User: I have a nanobody aimed at ribosomal protein L36 from Cyanophyceae, possibly just one domain of it. How does it sit?

Target: MNWYSQLTHLIMDFYREDPTELGALQPLQACKLSRRWGVLRVECPDRQTADRLAQVGDLLREPVAEMRLSQYINILVRGTLVASLPVHVPKLKT

Starting nanobody: QVQLVESGGGLVQVGGSLRLSCVVSGSVRYLYNIGWYRQAPGKRREMVADIYVFDTTNYAGSVKGRFTISRDNAKKTSYLQMNNVKPEDTGVYYCRLSLRRGYWGQGTQVTVSS

Structure prediction before any mutation:
Amino acid sequence: MNWYSQLTHLIMDFYREDPTELGALQPLQACKLSRRWGVLRVECPDRQTADRLAQVGDLLREPVAEMRLSQYINILVRGTLVASLPVHVPKLKT
Amino acid sequence: QVQLVESGGGLVQVGGSLRLSCVVSGSVRYLYNIGWYRQAPGKRREMVADIYVFDTTNYAGSVKGRFTISRDNAKKTSYLQMNNVKPEDTGVYYCRLSLRRGYWGQGTQVTVSS
Repeated sequence: MNWYSQLTHLIMDFYREDPTELGALQPLQACKLSRRWGVLRVECPDRQTADRLAQVGDLLREPVAEMRLSQYINILVRGTLVASLPVHVPKLKT
Repeated sequence: QVQLVESGGGLVQVGGSLRLSCVVSGSVRYLYNIGWYRQAPGKRREMVADIYVFDTTNYAGSVKGRFTISRDNAKKTSYLQMNNVKPEDTGVYYCRLSLRRGYWGQGTQVTVSS
């Protein structure tokens, strides 16, 4: 099983001890995640879901940066880009 | 709850080899970022090796070429292969699972003797 099929679980488990943040990210479970070419692609079923995720963009960026999953997060609806979030990785060693 | 238990420590001769294991238990699905740290008496705990989600590795300069970190996600276990050990490798070795918070094991003693 490759890591790409586990992307939603990786992000949600990051907040396993943070119920407020985990609740705010619940819409992510309705999305399909994939990664290629340094971009994490978040395909949402509708614009409302995409907008909710964009409003909590920092909650997506934190685990993606810490786990070095991608350099950008693109939120899409039916292939149309809604938001592109750059991921800043200020420290490479923990 | 997440628990980490190191094993495989002990006495090893200079130039010898030793393999440490870290078993992760509890409600953890994956070994996201996992690493090994060590602490000698009177010194600060230092990073030895890290392995990340996509299996990229990072090593302290003092162990490059001698130590190898690996993991087996099915067994929820990380390994540190220590080759060509030196007296300065003596210390307590800890594994750390890094999510938003860090989780530490209790450590395993490695003693390098001449």

Model: Every structure and binding effect here is a computed prediction, not a measurement. Numbering runs sequentially along each chain, without an antibody scheme.

CDR1 lies along a target helix, where binder Arg29, Tyr30 and Tyr32 hydrogen-bond to target His9, Gln6 and Asp13, respectively. In CDR2, Val53 and Phe54 meet a hydrophobic patch around target Trp3 and Leu69. CDR3 faces an acidic stretch, with Arg100 and Arg101 forming salt bridges and Tyr103 hydrogen-bonding to target Glu17.

User: What does the binder mutation Phe54 to Trp do?

Model: It is predicted to be harmless. The larger ring keeps target Trp3, Arg35 and Leu69, reaches Tyr4 and Leu7, and hydrogen-bonds to the Leu69 backbone. These additions bring no clear advantage, so the starting design remains the baseline.

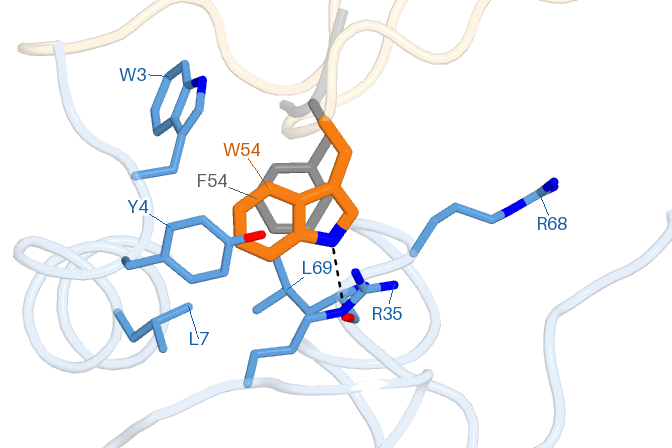
Phe54 to Trp near target Trp3, Leu7, Arg35 and Leu69, with the old side chain gray, the new one orange and target residues blue. These views use one predicted model apiece and draw its polar contacts as dashes; the text follows the consensus of the predictions, so the two can differ.

User: And Tyr103 to Val in CDR3?

Model: That is a predicted loss. Valine cannot replace tyrosine's hydrogen bond to target Glu17 and finds no lasting partner. Binder Arg101 also stops resting against Glu17, suggesting that the tyrosine supports its neighbor.

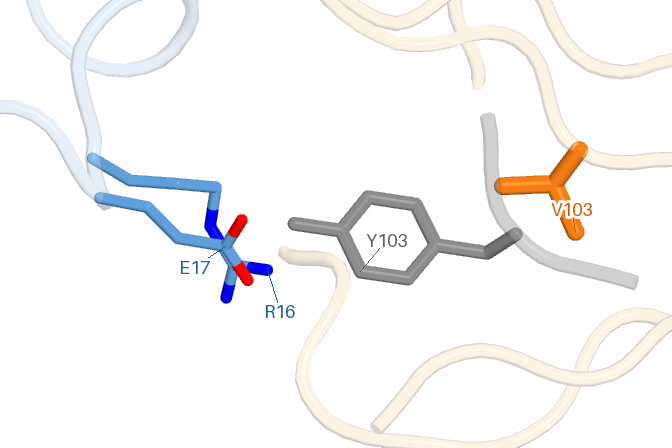
Tyr103 to Val, with target Arg16 and Glu17.

User: What about Arg100 to Ala?

Model: It is predicted to impair binding. Arginine lies against target Phe14 and Tyr15 and forms salt bridges with Asp18, Glu21 and Glu62. With alanine, the binder repositions and makes backbone hydrogen bonds to target Asp13 and Phe14, which apparently cannot replace the charge pairing.

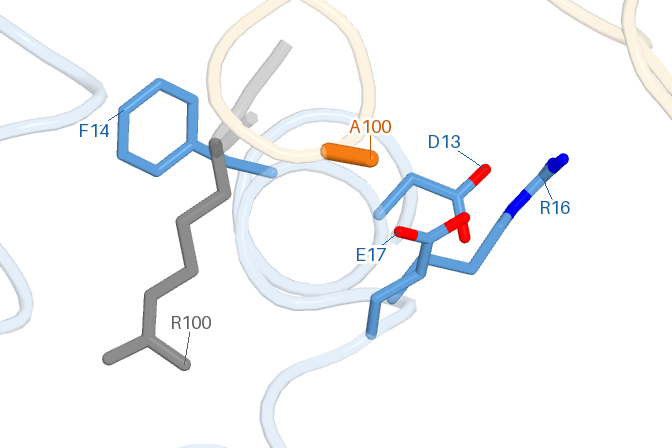
Arg100 to Ala near target Asp13, Phe14, Arg16 and Glu17, with the old binder overlaid on the new pose.

User: How does Val53 to Gly fare?

Model: This CDR2 mutation is predicted to be harmful. Valine nestles among target Trp3, Met67 and Leu69, whereas glycine only grazes Met67. Losing that hydrophobic filling, along with a backbone hydrogen bond to Trp3, probably explains the cost.

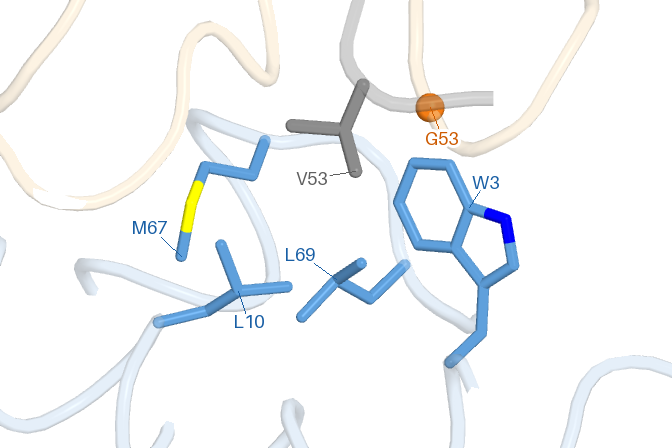
Val53 to Gly, with target Trp3, Leu10, Met67 and Leu69.

User: And Leu99 to Glu in CDR3?

Model: Predicted binding is essentially unchanged. Leucine only brushes target Asp13, Phe14 and Arg16, while glutamate forms a salt bridge with Arg16. Binder Arg29 gains a salt bridge too, but it and Tyr32 lose hydrogen bonds, so the effects may cancel. The baseline stays.

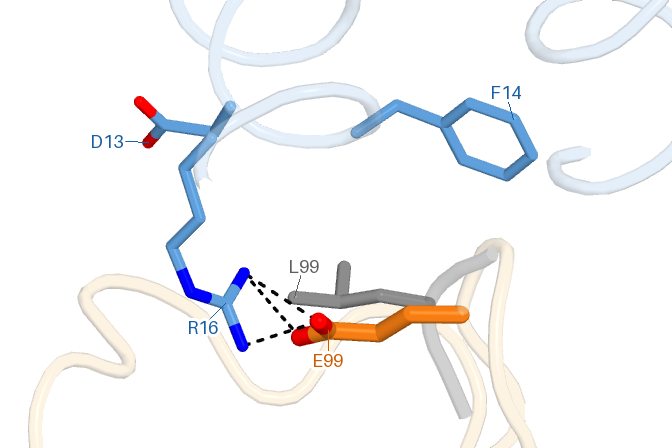
Leu99 to Glu, with target Asp13, Phe14 and Arg16.

User: What happens with Arg100 to Val?

Model: The result is a large predicted loss. This variant cannot be placed reliably on the target, so its contacts are unknown. Like alanine, valine lacks the reach and charge to engage the target's acidic cluster.

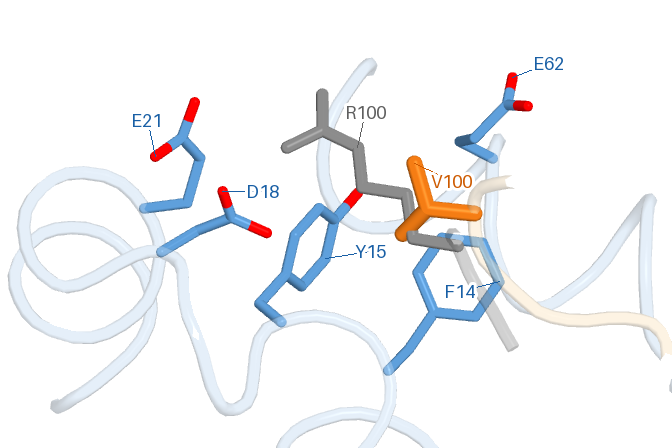
Arg100 to Val, with target Phe14, Tyr15, Asp18, Glu21 and Glu62.

User: What about Asp50 to Glu in CDR2?

Model: It is predicted to be harmless, and the baseline stands. Aspartate has no persistent target partner, and the longer glutamate merely skims target Leu92, so this position seems peripheral.

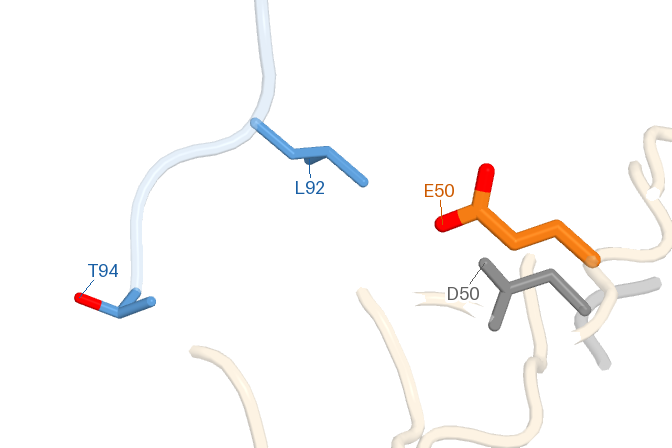
Asp50 to Glu, with target Leu92 and Thr94.

User: And Tyr103 to Arg?

Model: Binding is predicted to suffer. A salt bridge to target Glu17 replaces the hydrogen bond, but binder Arg29 loses target His9. Complementary charge alone seems insufficient here, perhaps because tyrosine's rigid ring matters too.

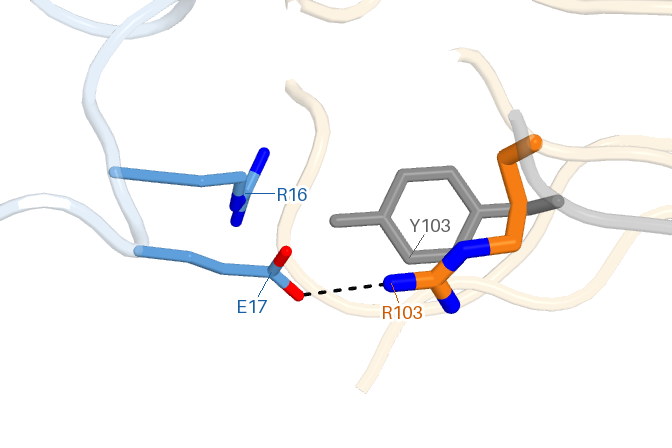
Tyr103 to Arg, with target Arg16 and Glu17.

User: How about Tyr103 to Thr?

Model: This variant is predicted to impair binding. Threonine has a hydroxyl, but probably on too short a side chain to reach target Glu17. The hydrogen bond disappears, and binder Arg101 lies less snugly against that glutamate.

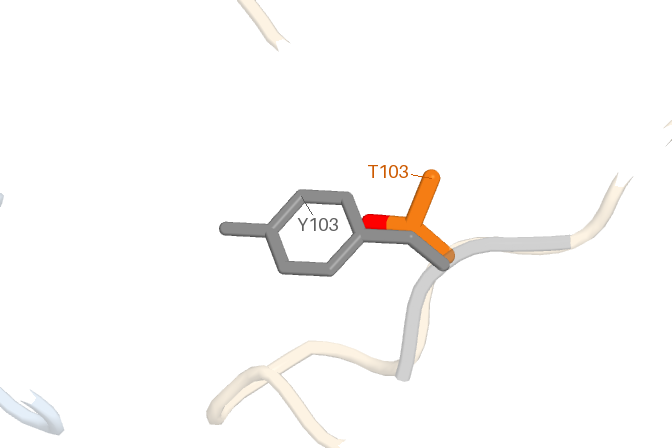
Tyr103 to Thr, with the old binder overlaid on the new pose and no target residue near enough to draw.

User: What does Val28 to Ile do in CDR1?

Model: It is predicted to be helpful and becomes the baseline. Either side chain only grazes target Arg16, so direct contact does not explain the gain. However, binder Arg29 trades its hydrogen bond to target His9 for a salt bridge with Asp13, and binder Tyr30 takes up His9. The extra bulk may settle the loop differently.

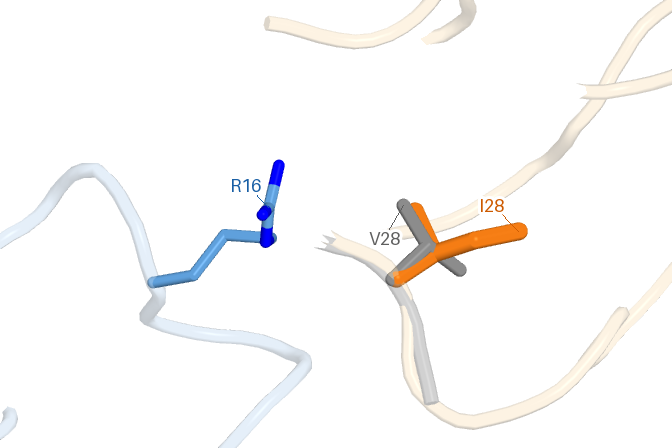
Val28 to Ile, with target Arg16.

User: On that baseline, what about Tyr103 to Ala?

Model: It is predicted to be very harmful. Tyrosine now both leans against and hydrogen-bonds to target Glu17, and alanine does neither. Binder Arg101 also loses its salt bridge there, again suggesting that the two work together.

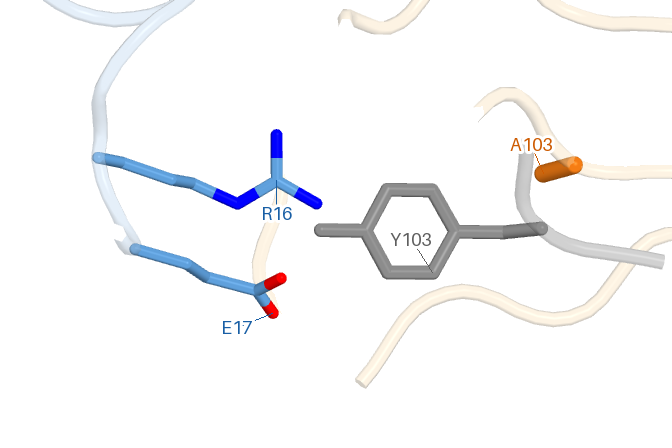
Tyr103 to Ala, with target Arg16 and Glu17.

User: And Leu99 to Gln?

Model: That gives a predicted loss. In this baseline, leucine rests against target Phe14 and Arg16, which polar glutamine touches only lightly. Binder Arg29 and Tyr30 also lose their new bonds, so the cost may extend to CDR1.

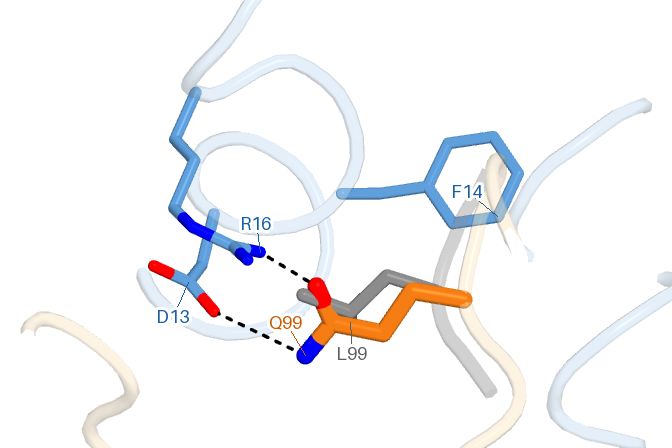
Leu99 to Gln, with target Asp13, Phe14 and Arg16.

User: What does Leu99 to Glu do alongside Ile28?

Model: Here it is predicted to impair binding severely. The salt bridge to target Arg16 forms again, but leucine's close fit is gone, as are binder Ser27's side-chain bond to Arg16 and the new CDR1 bonds. The mutation was neutral earlier, probably because leucine then contributed little.

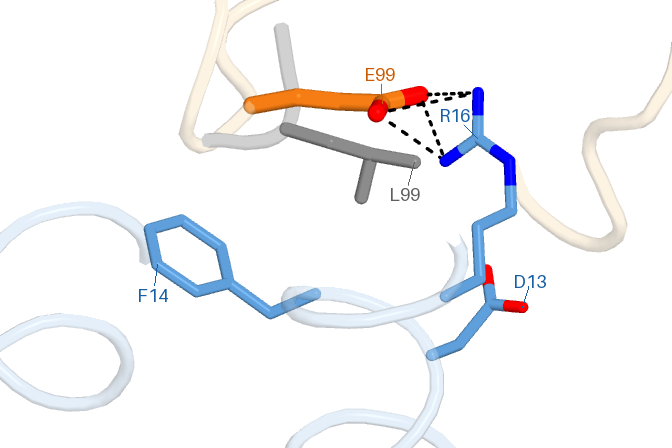
Leu99 to Glu in the Ile28 baseline, with target Asp13, Phe14 and Arg16.

User: What about Tyr32 to Phe in CDR1?

Model: Removing that hydroxyl brings a large predicted loss. The ring still meets target Leu10 and Met67 but cannot hydrogen-bond to Asp13. Binder Arg29 loses Asp13 too, and Tyr30 loses target His9, so the hydroxyl may organize this baseline's polar network.

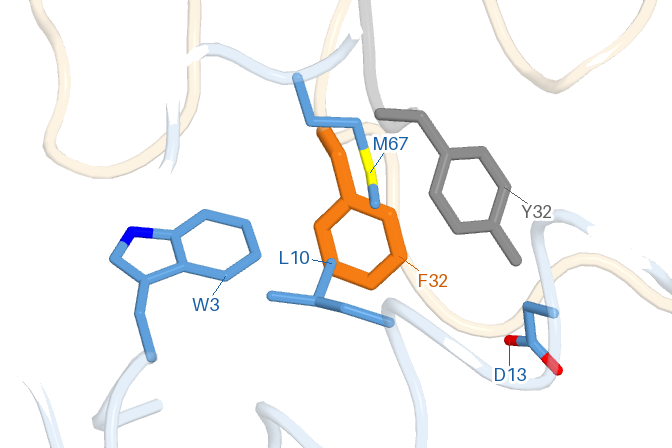
Tyr32 to Phe, with target Trp3, Leu10, Asp13 and Met67.

User: And Leu99 to Tyr?

Model: It is predicted to be strongly harmful. No trustworthy binding arrangement emerges, so contacts cannot explain it. The ring may be too bulky for leucine's place beside target Phe14 and Arg16.

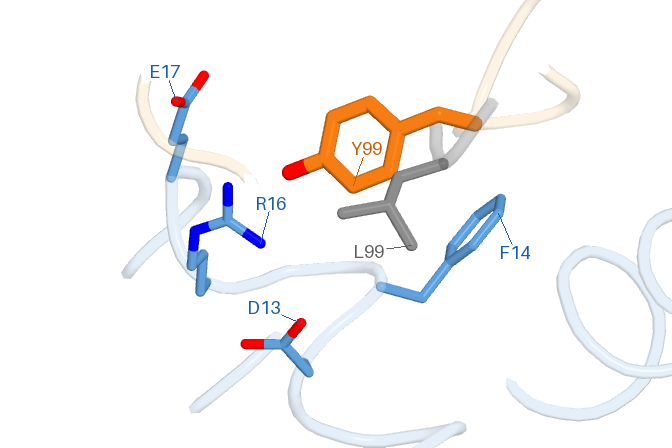
Leu99 to Tyr, with target Asp13, Phe14, Arg16 and Glu17.

User: How does Tyr103 to Ile fare?

Model: The predicted loss is large. Isoleucine gives up tyrosine's hold on target Glu17, and binder Arg100 and Arg101 fit less closely against target Asp18 and Glu17. Hydrophobic bulk appears to be no substitute for a ring with a polar tip.

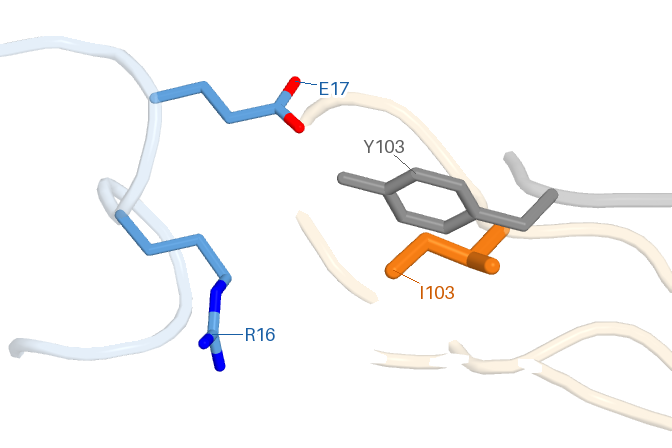
Tyr103 to Ile, with target Arg16 and Glu17.

User: And Asn33 to Arg in CDR1?

Model: It is predicted to improve binding and is carried forward. Asparagine hydrogen-bonds to the backbone of target Glu66 and touches Met67. Arginine instead forms a salt bridge with Glu66, plausibly the source of the gain, while binder Tyr52 picks up target Met67.

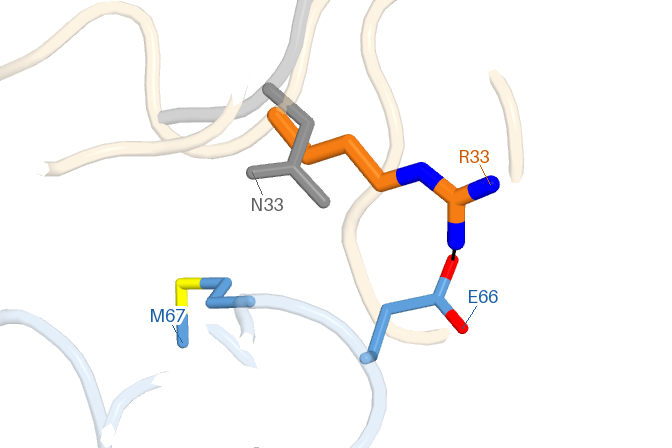
Asn33 to Arg, with target Glu66 and Met67.

User: Which design is best overall?

Model: The one combining Val28 to Ile and Asn33 to Arg. It is predicted to bind far better than the start, with a confidently modeled interface.

Final nanobody: QVQLVESGGGLVQVGGSLRLSCVVSGSIRYLYRIGWYRQAPGKRREMVADIYVFDTTNYAGSVKGRFTISRDNAKKTSYLQMNNVKPEDTGVYYCRLSLRRGYWGQGTQVTVSS

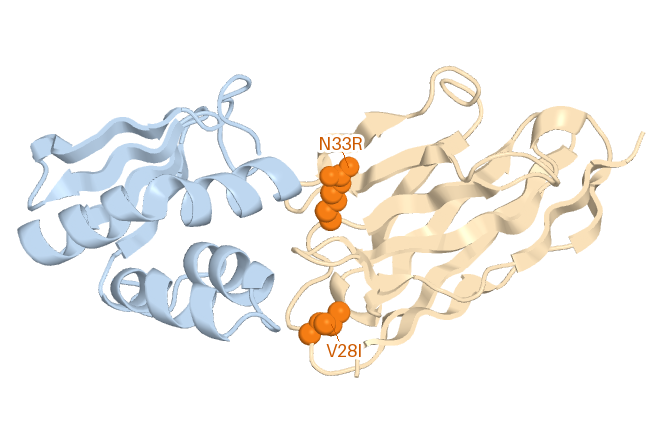
The whole final complex, with the target pale blue, the binder pale orange and the side chains that differ from the start as orange spheres.

User: So what does this target want from a binder?

Model: The predictions favor long, positive side chains facing its acidic residues: binder Arg100 at target Asp18 and Glu21, Arg101 at Glu17 and Asp18, and Arg33 at Glu66. Position 103 prefers tyrosine beside target Glu17, even over arginine.

Along the helix, they favor isoleucine at binder position 28 and Tyr32 with its hydroxyl on target Asp13, with binder Arg29 and Tyr30 completing the network around target Asp13 and His9. Hydrophobic contacts come from binder Leu99 against target Phe14, Val53 against Leu10, and position 54, where either phenylalanine or tryptophan suits the patch at target Leu69.

They disfavor small, uncharged residues at binder position 100, glycine at 53, replacing either Tyr32 or Tyr103, and polar or bulky replacements for Leu99 once Ile28 is present. A new salt bridge seems to pay only when it spares the important contacts around it.